# Editing a nanobody against a bacterial ASCH domain

The target is an ASCH domain-containing protein from bacteria: MSFSITTEQIKSGTKDVTRRSGWIFLKPGDLIRPVLKAMGLRPGEKIQALRAPIRIVAVRREPLRAMLDDLDYGYDEVRREGYEGHAQYGHPDAWVRMFCASHKGATPDSLITRIEFEYTDIED

The starting nanobody, numbered sequentially along its chain: EVQLVESGGGLVQPGGSLRLSCAASGRTSGVIGMGWYRQAPGKGRELVAGISRSGSITGYADSVKGRFTISRDNAKNTLYLQMNSLRPEDTAVYYCAFTYGSSSSRARVLEEYWGQGTLVTVSS

Co-folded model of the target and the binder:
């Protein structure tokens, strides 16, 4: 699973939720390696692990606008996405616009996969 | 690199049928599951149906239950959507997505690939 935009938040452990368009086959207990870049590798380029595996805690689908419809939820989710105190995207409205700009076809009405995870010290 | 190509979209009258195909090339192993999504004009993208590599169906959107059937052919790396009793509200761009995993240990590197979409128009 790539975290090319939130790389530092993954390395520091300040992010524990990620929103994706699909990824509907993740289950609680799954062990997933966070990587810098999982797609579009140049010839000879290797996958770079960011840290030890993450464990999936919860997976649900919800409208992206849930972060706008309930601002207490939205600010908490911005924090969990690793954007607390971010100058540009540290509030739900800006974060949702950023998500829609970076995900083809996404709008606030889109059902997204909300993935909650925890960090591990598993070495393999 | 995985490439997904949807086909089988087109113009059809209400009550008609279409069969969508999504062919994957470039990687033959590591498929975990596959899904069909759609986006109607002015609407958010929604999950239509998902199916695991083993054939377990993750469910249908309530709006398509009893009318649509998801299936796959693992030997051809092809996902299908049989759409019967089509309605004007089924008009959308339909997207396929494949989830791949590689694992040599307890953790997986997961990737999700998307097709470019195929237009289905249901109109008299």
């Amino acid at each position: 699973m790539s975290f090319s935009i939130t790389t530092e938040q993954i390395k520091s452990g300040t992010k524990d939720v990620t929103r994706r368009s699909g990824w509907i086959f993740l289950k609680p207990g799954d062990l997933i390696r966070p990587v810098l870049k999982a797609m579009g590798l140049r010839p000879g380029e290797k996958i770079q692990a960011l840290r030890a595996p993450i464990r999936i805690v919860a997976v649900r689908r919800e409208p992206l606008r849930a972060m706008l419809d309930d601002l207490d939820y939205g600010y908490d989710e911005v924090r969990r996405e690793g954007y607390e105190g971010h100058a540009q995207y540290g509030h739900p409205d800006a974060w949702v616009r950023m998500f829609c700009a970076s995900h083809k076809g996404a709008t606030p009405d889109s059902l997204i996969t909300r993935i909650e995870f925890e960090y591990t010290d598993i070495e393999d | 690199e995985v490439q997904l190509v949807e086909s089988g979209g087109g113009l059809v009258q209400p009550g008609g049928s279409l069969r969508l195909s999504c062919a994957a090339s470039g990687r033959t192993s590591g498929v975990i599951g596959m899904g069909w999504y759609r986006q109607a004009p002015g609407k958010g993208r929604e999950l239509v149906a998902g199916i695991s590599r083993s054939g377990s169906i993750t469910g249908y959107a309530d709006s398509v239950k009893g009318r649509f059937t998801i299936s796959r052919d693992n030997a051809k790396n092809t996902l299908y959507l049989q759409m019967n009793s089509l309605r004007p509200e089924d008009t959308a761009v339909y997207y396929c997505a494949f989830t791949y995993g590689s694992s040599s240990s307890r953790a997986r590197v997961l990737e999700e690939y998307w097709g470019q979409g195929t237009l289905v128009t249901v109109s008299s």

Nothing here is measured: every structure and every effect on binding is a computed prediction.

1. Binding-wise, the S52R mutant is predicted to be improved. In CDR2, the small serine only grazes the target's F25, whereas arginine lies against it, and the binder's framework Y37 also picks up a contact with the target's G22. The longer side chain probably covers more of the aromatic ring. S52R is carried forward.

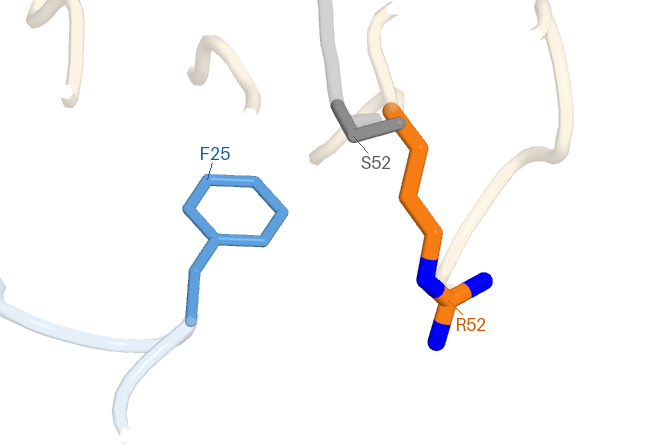
S52R beside the target's F25, with the old side chain in gray, the new one in orange and target residues in blue. Here and below, any dashes link polar atoms that lie close in one sampled model; the discussion ignores those that don't recur across predictions.

2. If the binder is given E112Y, it will likely bind the target far worse. This CDR3 glutamate rests against the target's G22 and W23 and hydrogen bonds to the backbone of W23. With tyrosine, the binder has no reliable predicted placement. A bulky ring may be a poor substitute for a carboxylate that fits closely against the backbone, and E112 stays.

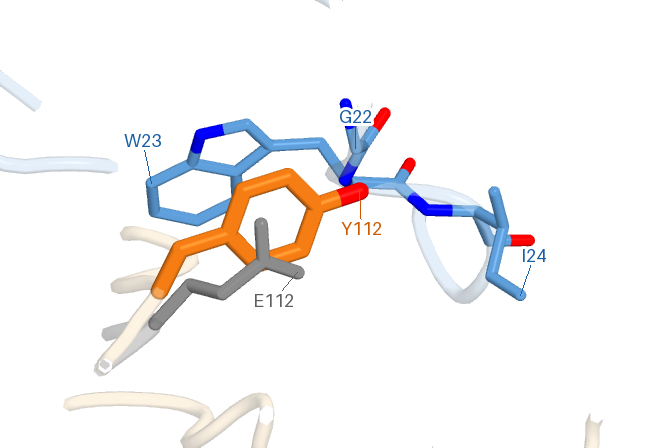
E112Y near the target's G22, W23 and I24, with the mutant laid onto the earlier pose.

3. The affinity forecast for R52Y with A107L is a decline from the best design so far. Tyrosine at 52 still meets the target's F25, while leucine at 107, in CDR3, keeps alanine's contact with the target's L31 and adds I122. These contacts don't explain the drop, and neither edit can be blamed individually. Both are discarded.

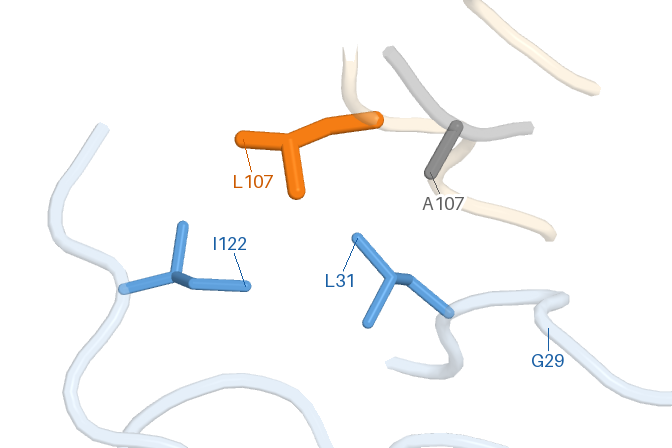
A107L with the target's G29, L31 and I122.

4. G33S and L110Y, applied together, yield a much looser binder in the prediction. Beforehand, G33 in CDR1 just brushes the target's F25, and L110 in CDR3 sits against the target's W23. Afterward, the complex cannot be modelled with confidence. Either enlargement could crowd this aromatic patch, but the pair doesn't reveal which matters, and neither is kept.

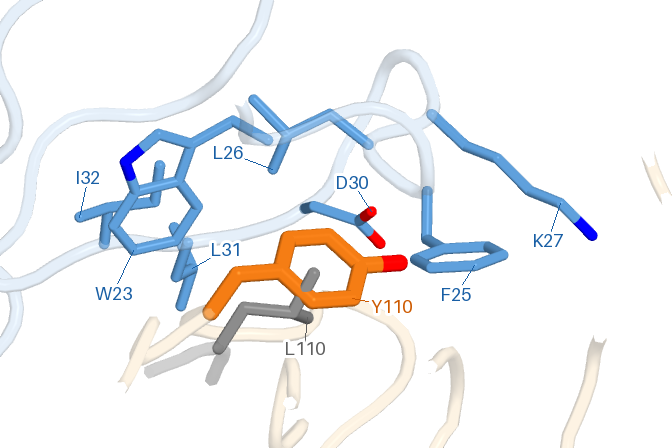
L110Y, laid onto the earlier pose, among the target's W23, F25, L26, K27, D30, L31 and I32.

5. Versus the best design so far, the L110Q mutant is probably the stronger binder. Glutamine keeps leucine's contact with the target's W23, also reaches the target's I32, and forms a backbone-to-backbone hydrogen bond with the target's M1. Elsewhere, the binder's own I32 settles against the target's F25, and the binder's R108 against the target's I32. Since the hydrogen bond uses main-chain atoms, the slim, flexible side chain may help indirectly, by letting the loop seat better. L110Q joins S52R.

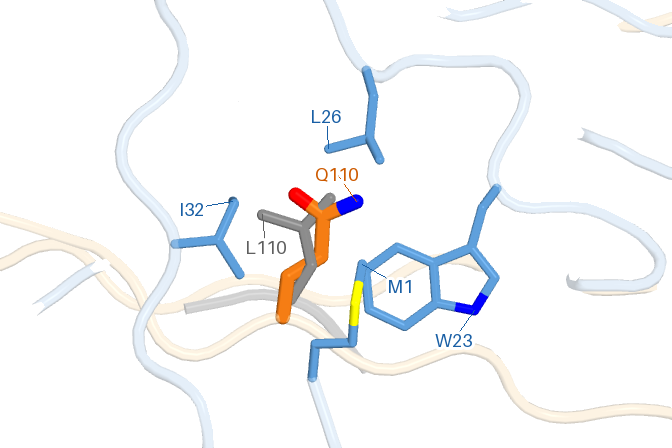
L110Q with the target's M1, W23, L26 and I32, the old binder laid onto the new pose.

6. What V109T is expected to produce is weaker binding. This CDR3 valine nestles against the target's V35 and I47, while threonine makes only glancing contact with those residues and with M1, R33 and A38. The two side chains have nearly the same shape, so the likely cost is putting a hydroxyl where a methyl suited greasy neighbors. Valine stays.

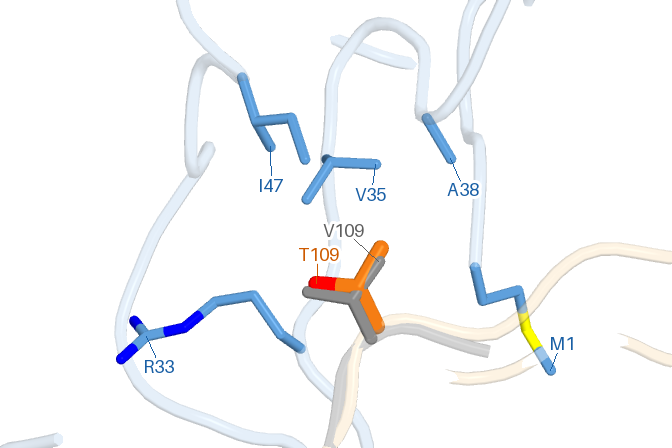
V109T among the target's M1, R33, V35, A38 and I47.

7. For binding, the G50N mutant is predicted to be severely impaired. The CDR2 glycine lightly touches the target's I24. Asparagine presses against it, but the binder shifts, so that its Y37 loses the target's G22 and its T58 loses the target's F25. There seems to be too little room for this side chain, and a closer local contact comes at the expense of the wider fit. G50 is retained.

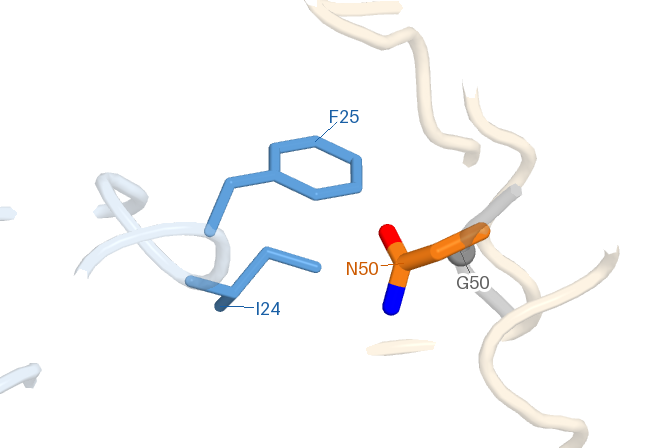
G50N next to the target's I24 and F25.

8. Given R108Y and Q110E, the binder will likely hold the target less well. R108, in CDR3, forms a salt bridge with the target's D30, leans on its I32 and makes backbone hydrogen bonds with its L31 and R33. Tyrosine gives these up and lies against L31 and P53. Glutamate at 110 keeps the backbone bond to the target's M1 but loses glutamine's contacts with W23 and I32.

The changes spread: the binder's T99 and V109 now meet the target's W23, and V109 also meets L26, but the binder's I32 and T99 lose F25 and its A107 loses L31. The missing salt bridge and a new charge beside hydrophobic residues are both plausible costs, which this mutant cannot separate. Neither edit is kept.

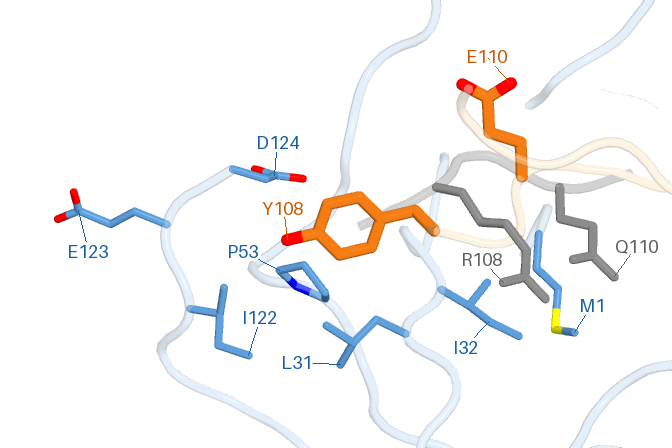
R108Y and Q110E with the target's M1, L31, I32, P53, I122, E123 and D124.

9. For S105G with R106S, the affinity forecast is an improvement over the best design so far. Position 105 in CDR3 stays peripheral, with serine skimming the target's D124 and glycine skimming R33 and D124. At 106, arginine simply rests against D124, whereas serine hydrogen bonds to it through both side chain and backbone. The binder's neighboring S104 now contacts and hydrogen bonds to the target's R33, although framework Q39 stops nestling against the target's G105. A more flexible, less bulky loop may line up its polar groups better, but the credit belongs to the pair. Both are carried forward.

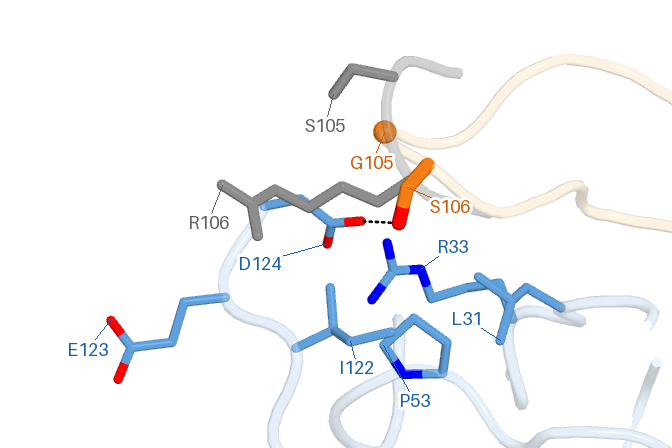
R106S and S105G with the target's L31, R33, P53, I122, E123 and D124.

10. Making I57T and E111N together yields a binder predicted to be about equal to the best design so far. Position 57 in CDR2 has no lasting target contact with either side chain. E111 in CDR3 hydrogen bonds to the target's S2, including its backbone, and lies against A38 and M39. Asparagine bonds to the backbone of A38 instead and stays against M39, while the binder's Q39 regains its close fit with the target's G105. The trade looks even, and neither edit is adopted.

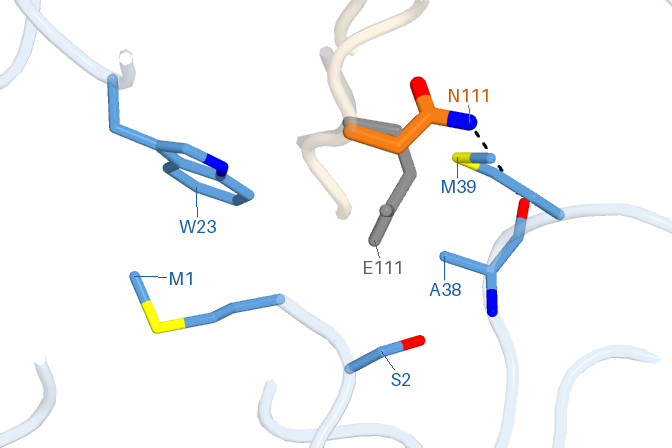
E111N near the target's M1, S2, W23, A38 and M39.

11. Against the best design so far, E111N alone probably makes an equally good binder. Again the hydrogen bonds to the target's S2 give way to bonding with the backbone of A38, and this time contact with both A38 and M39 survives. The site apparently accepts a neutral polar side chain as readily as a charged one. E111 stays.

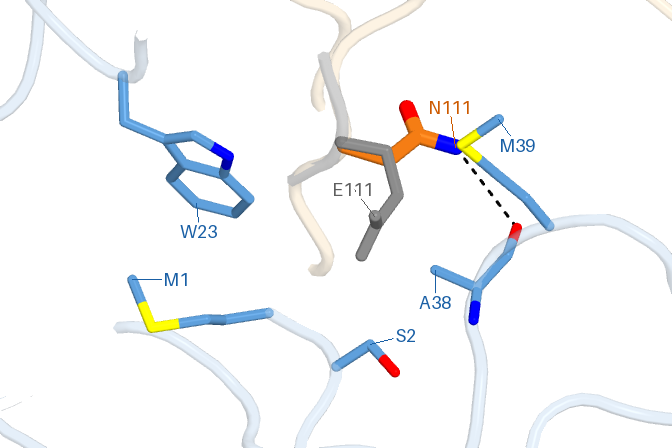
E111N as a lone edit, with the target's M1, S2, W23, A38 and M39.

12. What I57T alone produces, in the prediction, is essentially unaltered binding. Neither isoleucine nor threonine engages the target consistently, which probably explains why added polarity makes so little difference here. The edit is not kept.

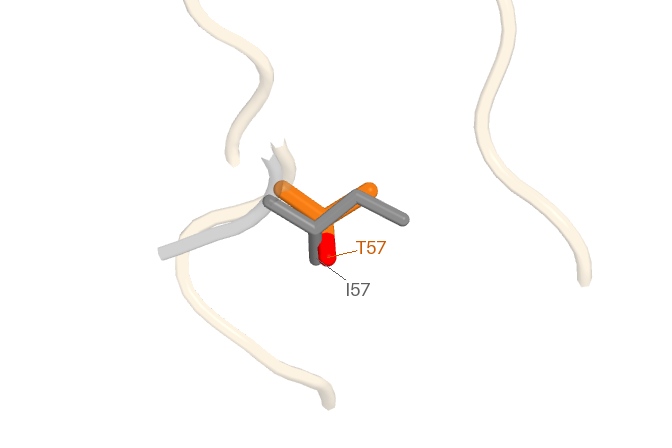
I57T, with no target residue close enough to be drawn.

13. In modelled binding, the S106K mutant is about unchanged. Lysine keeps the backbone hydrogen bond to the target's D124 and replaces serine's side-chain bond with contact against I122 and D124. A long, positive residue is therefore tolerated, which suggests that the earlier gain from S105G with R106S was not merely a matter of removing bulk or charge at 106. Serine stays.

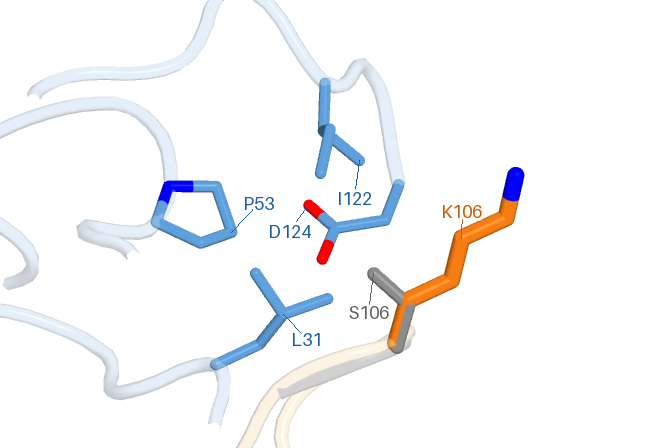
S106K with the target's L31, P53, I122 and D124.

14. With Y100F, the binder will likely bind the target much as before. This CDR3 position makes no sustained target contact as tyrosine or as phenylalanine, so the hydroxyl appears to contribute little to the interface. Y100 remains.

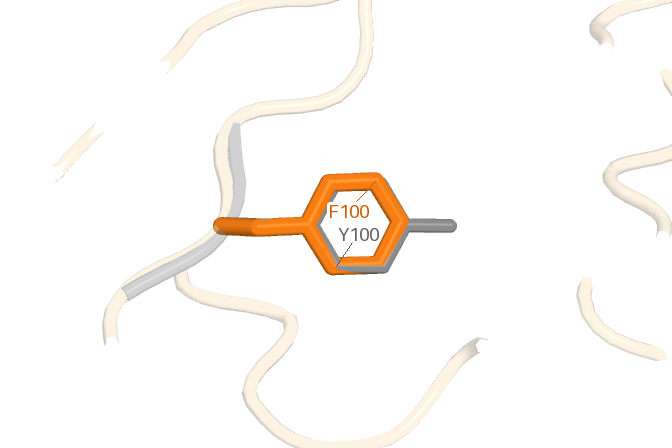
Y100F, with no target residue near enough to show.

15. The affinity forecast for E111G with E112G is a steep decline from the best design so far. The binder's E111 hydrogen bonds to the target's S2 and contacts A38 and M39, while E112 sits against G22 and W23 and bonds to their backbone. With both side chains gone, the prediction finds no dependable way to dock the binder. Lost hydrogen bonds and a floppier CDR3 could each contribute, and the two edits cannot be judged separately. Both are discarded.

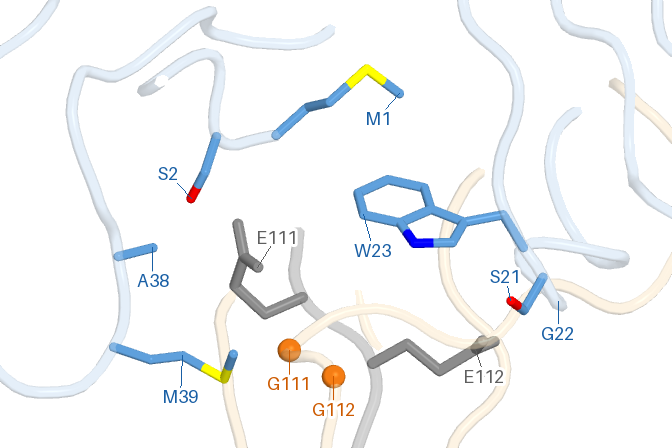
E111G and E112G, laid onto the earlier pose, with the target's M1, S2, S21, G22, W23, A38 and M39.

The best design overall comes from mutant 9 and carries S52R, L110Q, S105G and R106S. It has a confidently modelled interface and is predicted to bind far better than the start.

Its sequence is: EVQLVESGGGLVQPGGSLRLSCAASGRTSGVIGMGWYRQAPGKGRELVAGIRRSGSITGYADSVKGRFTISRDNAKNTLYLQMNSLRPEDTAVYYCAFTYGSSSGSARVQEEYWGQGTLVTVSS

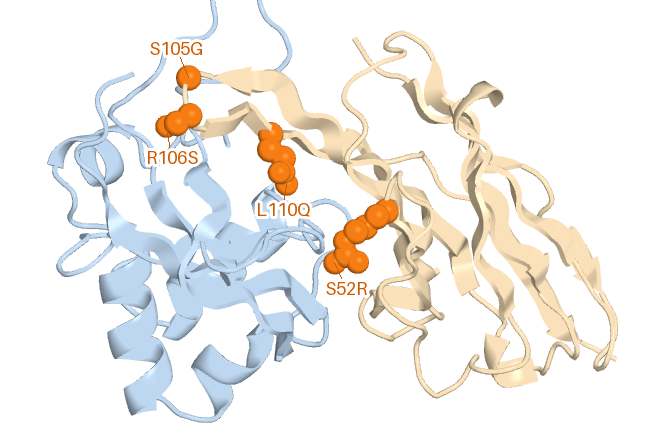
The final complex, with the target in pale blue, the binder in pale orange and the side chains that differ from the start as orange spheres.

So what does this target want? The predictions favor a binder whose CDR3 carries much of the interface. That means glutamate at 112 for the backbone of the target's G22 and W23, and a polar glutamate or asparagine at 111 near the target's A38 and M39. They favor glutamine at 110 against the target's W23, and hydrophobic valine over threonine at 109. Arginine at 108, which pairs with the target's D30, looks worth keeping, though it was never changed alone. Glycine at 105 with serine or lysine at 106 suits the approach to the target's R33 and D124.

Outside CDR3, the predictions favor covering the target's F25 with the binder's R52, I32 and T58, and keeping glycine at 50 to leave room for the target's I24. The binder's positions 57 and 100 tolerate the edits tried but offer no gain. They disfavor tyrosine at 112, asparagine at 50 and stripping both 111 and 112 to glycine. The pairs G33S with L110Y, R52Y with A107L, and R108Y with Q110E also fare poorly, so extra bulk and extra contact are no guarantee of better predicted binding.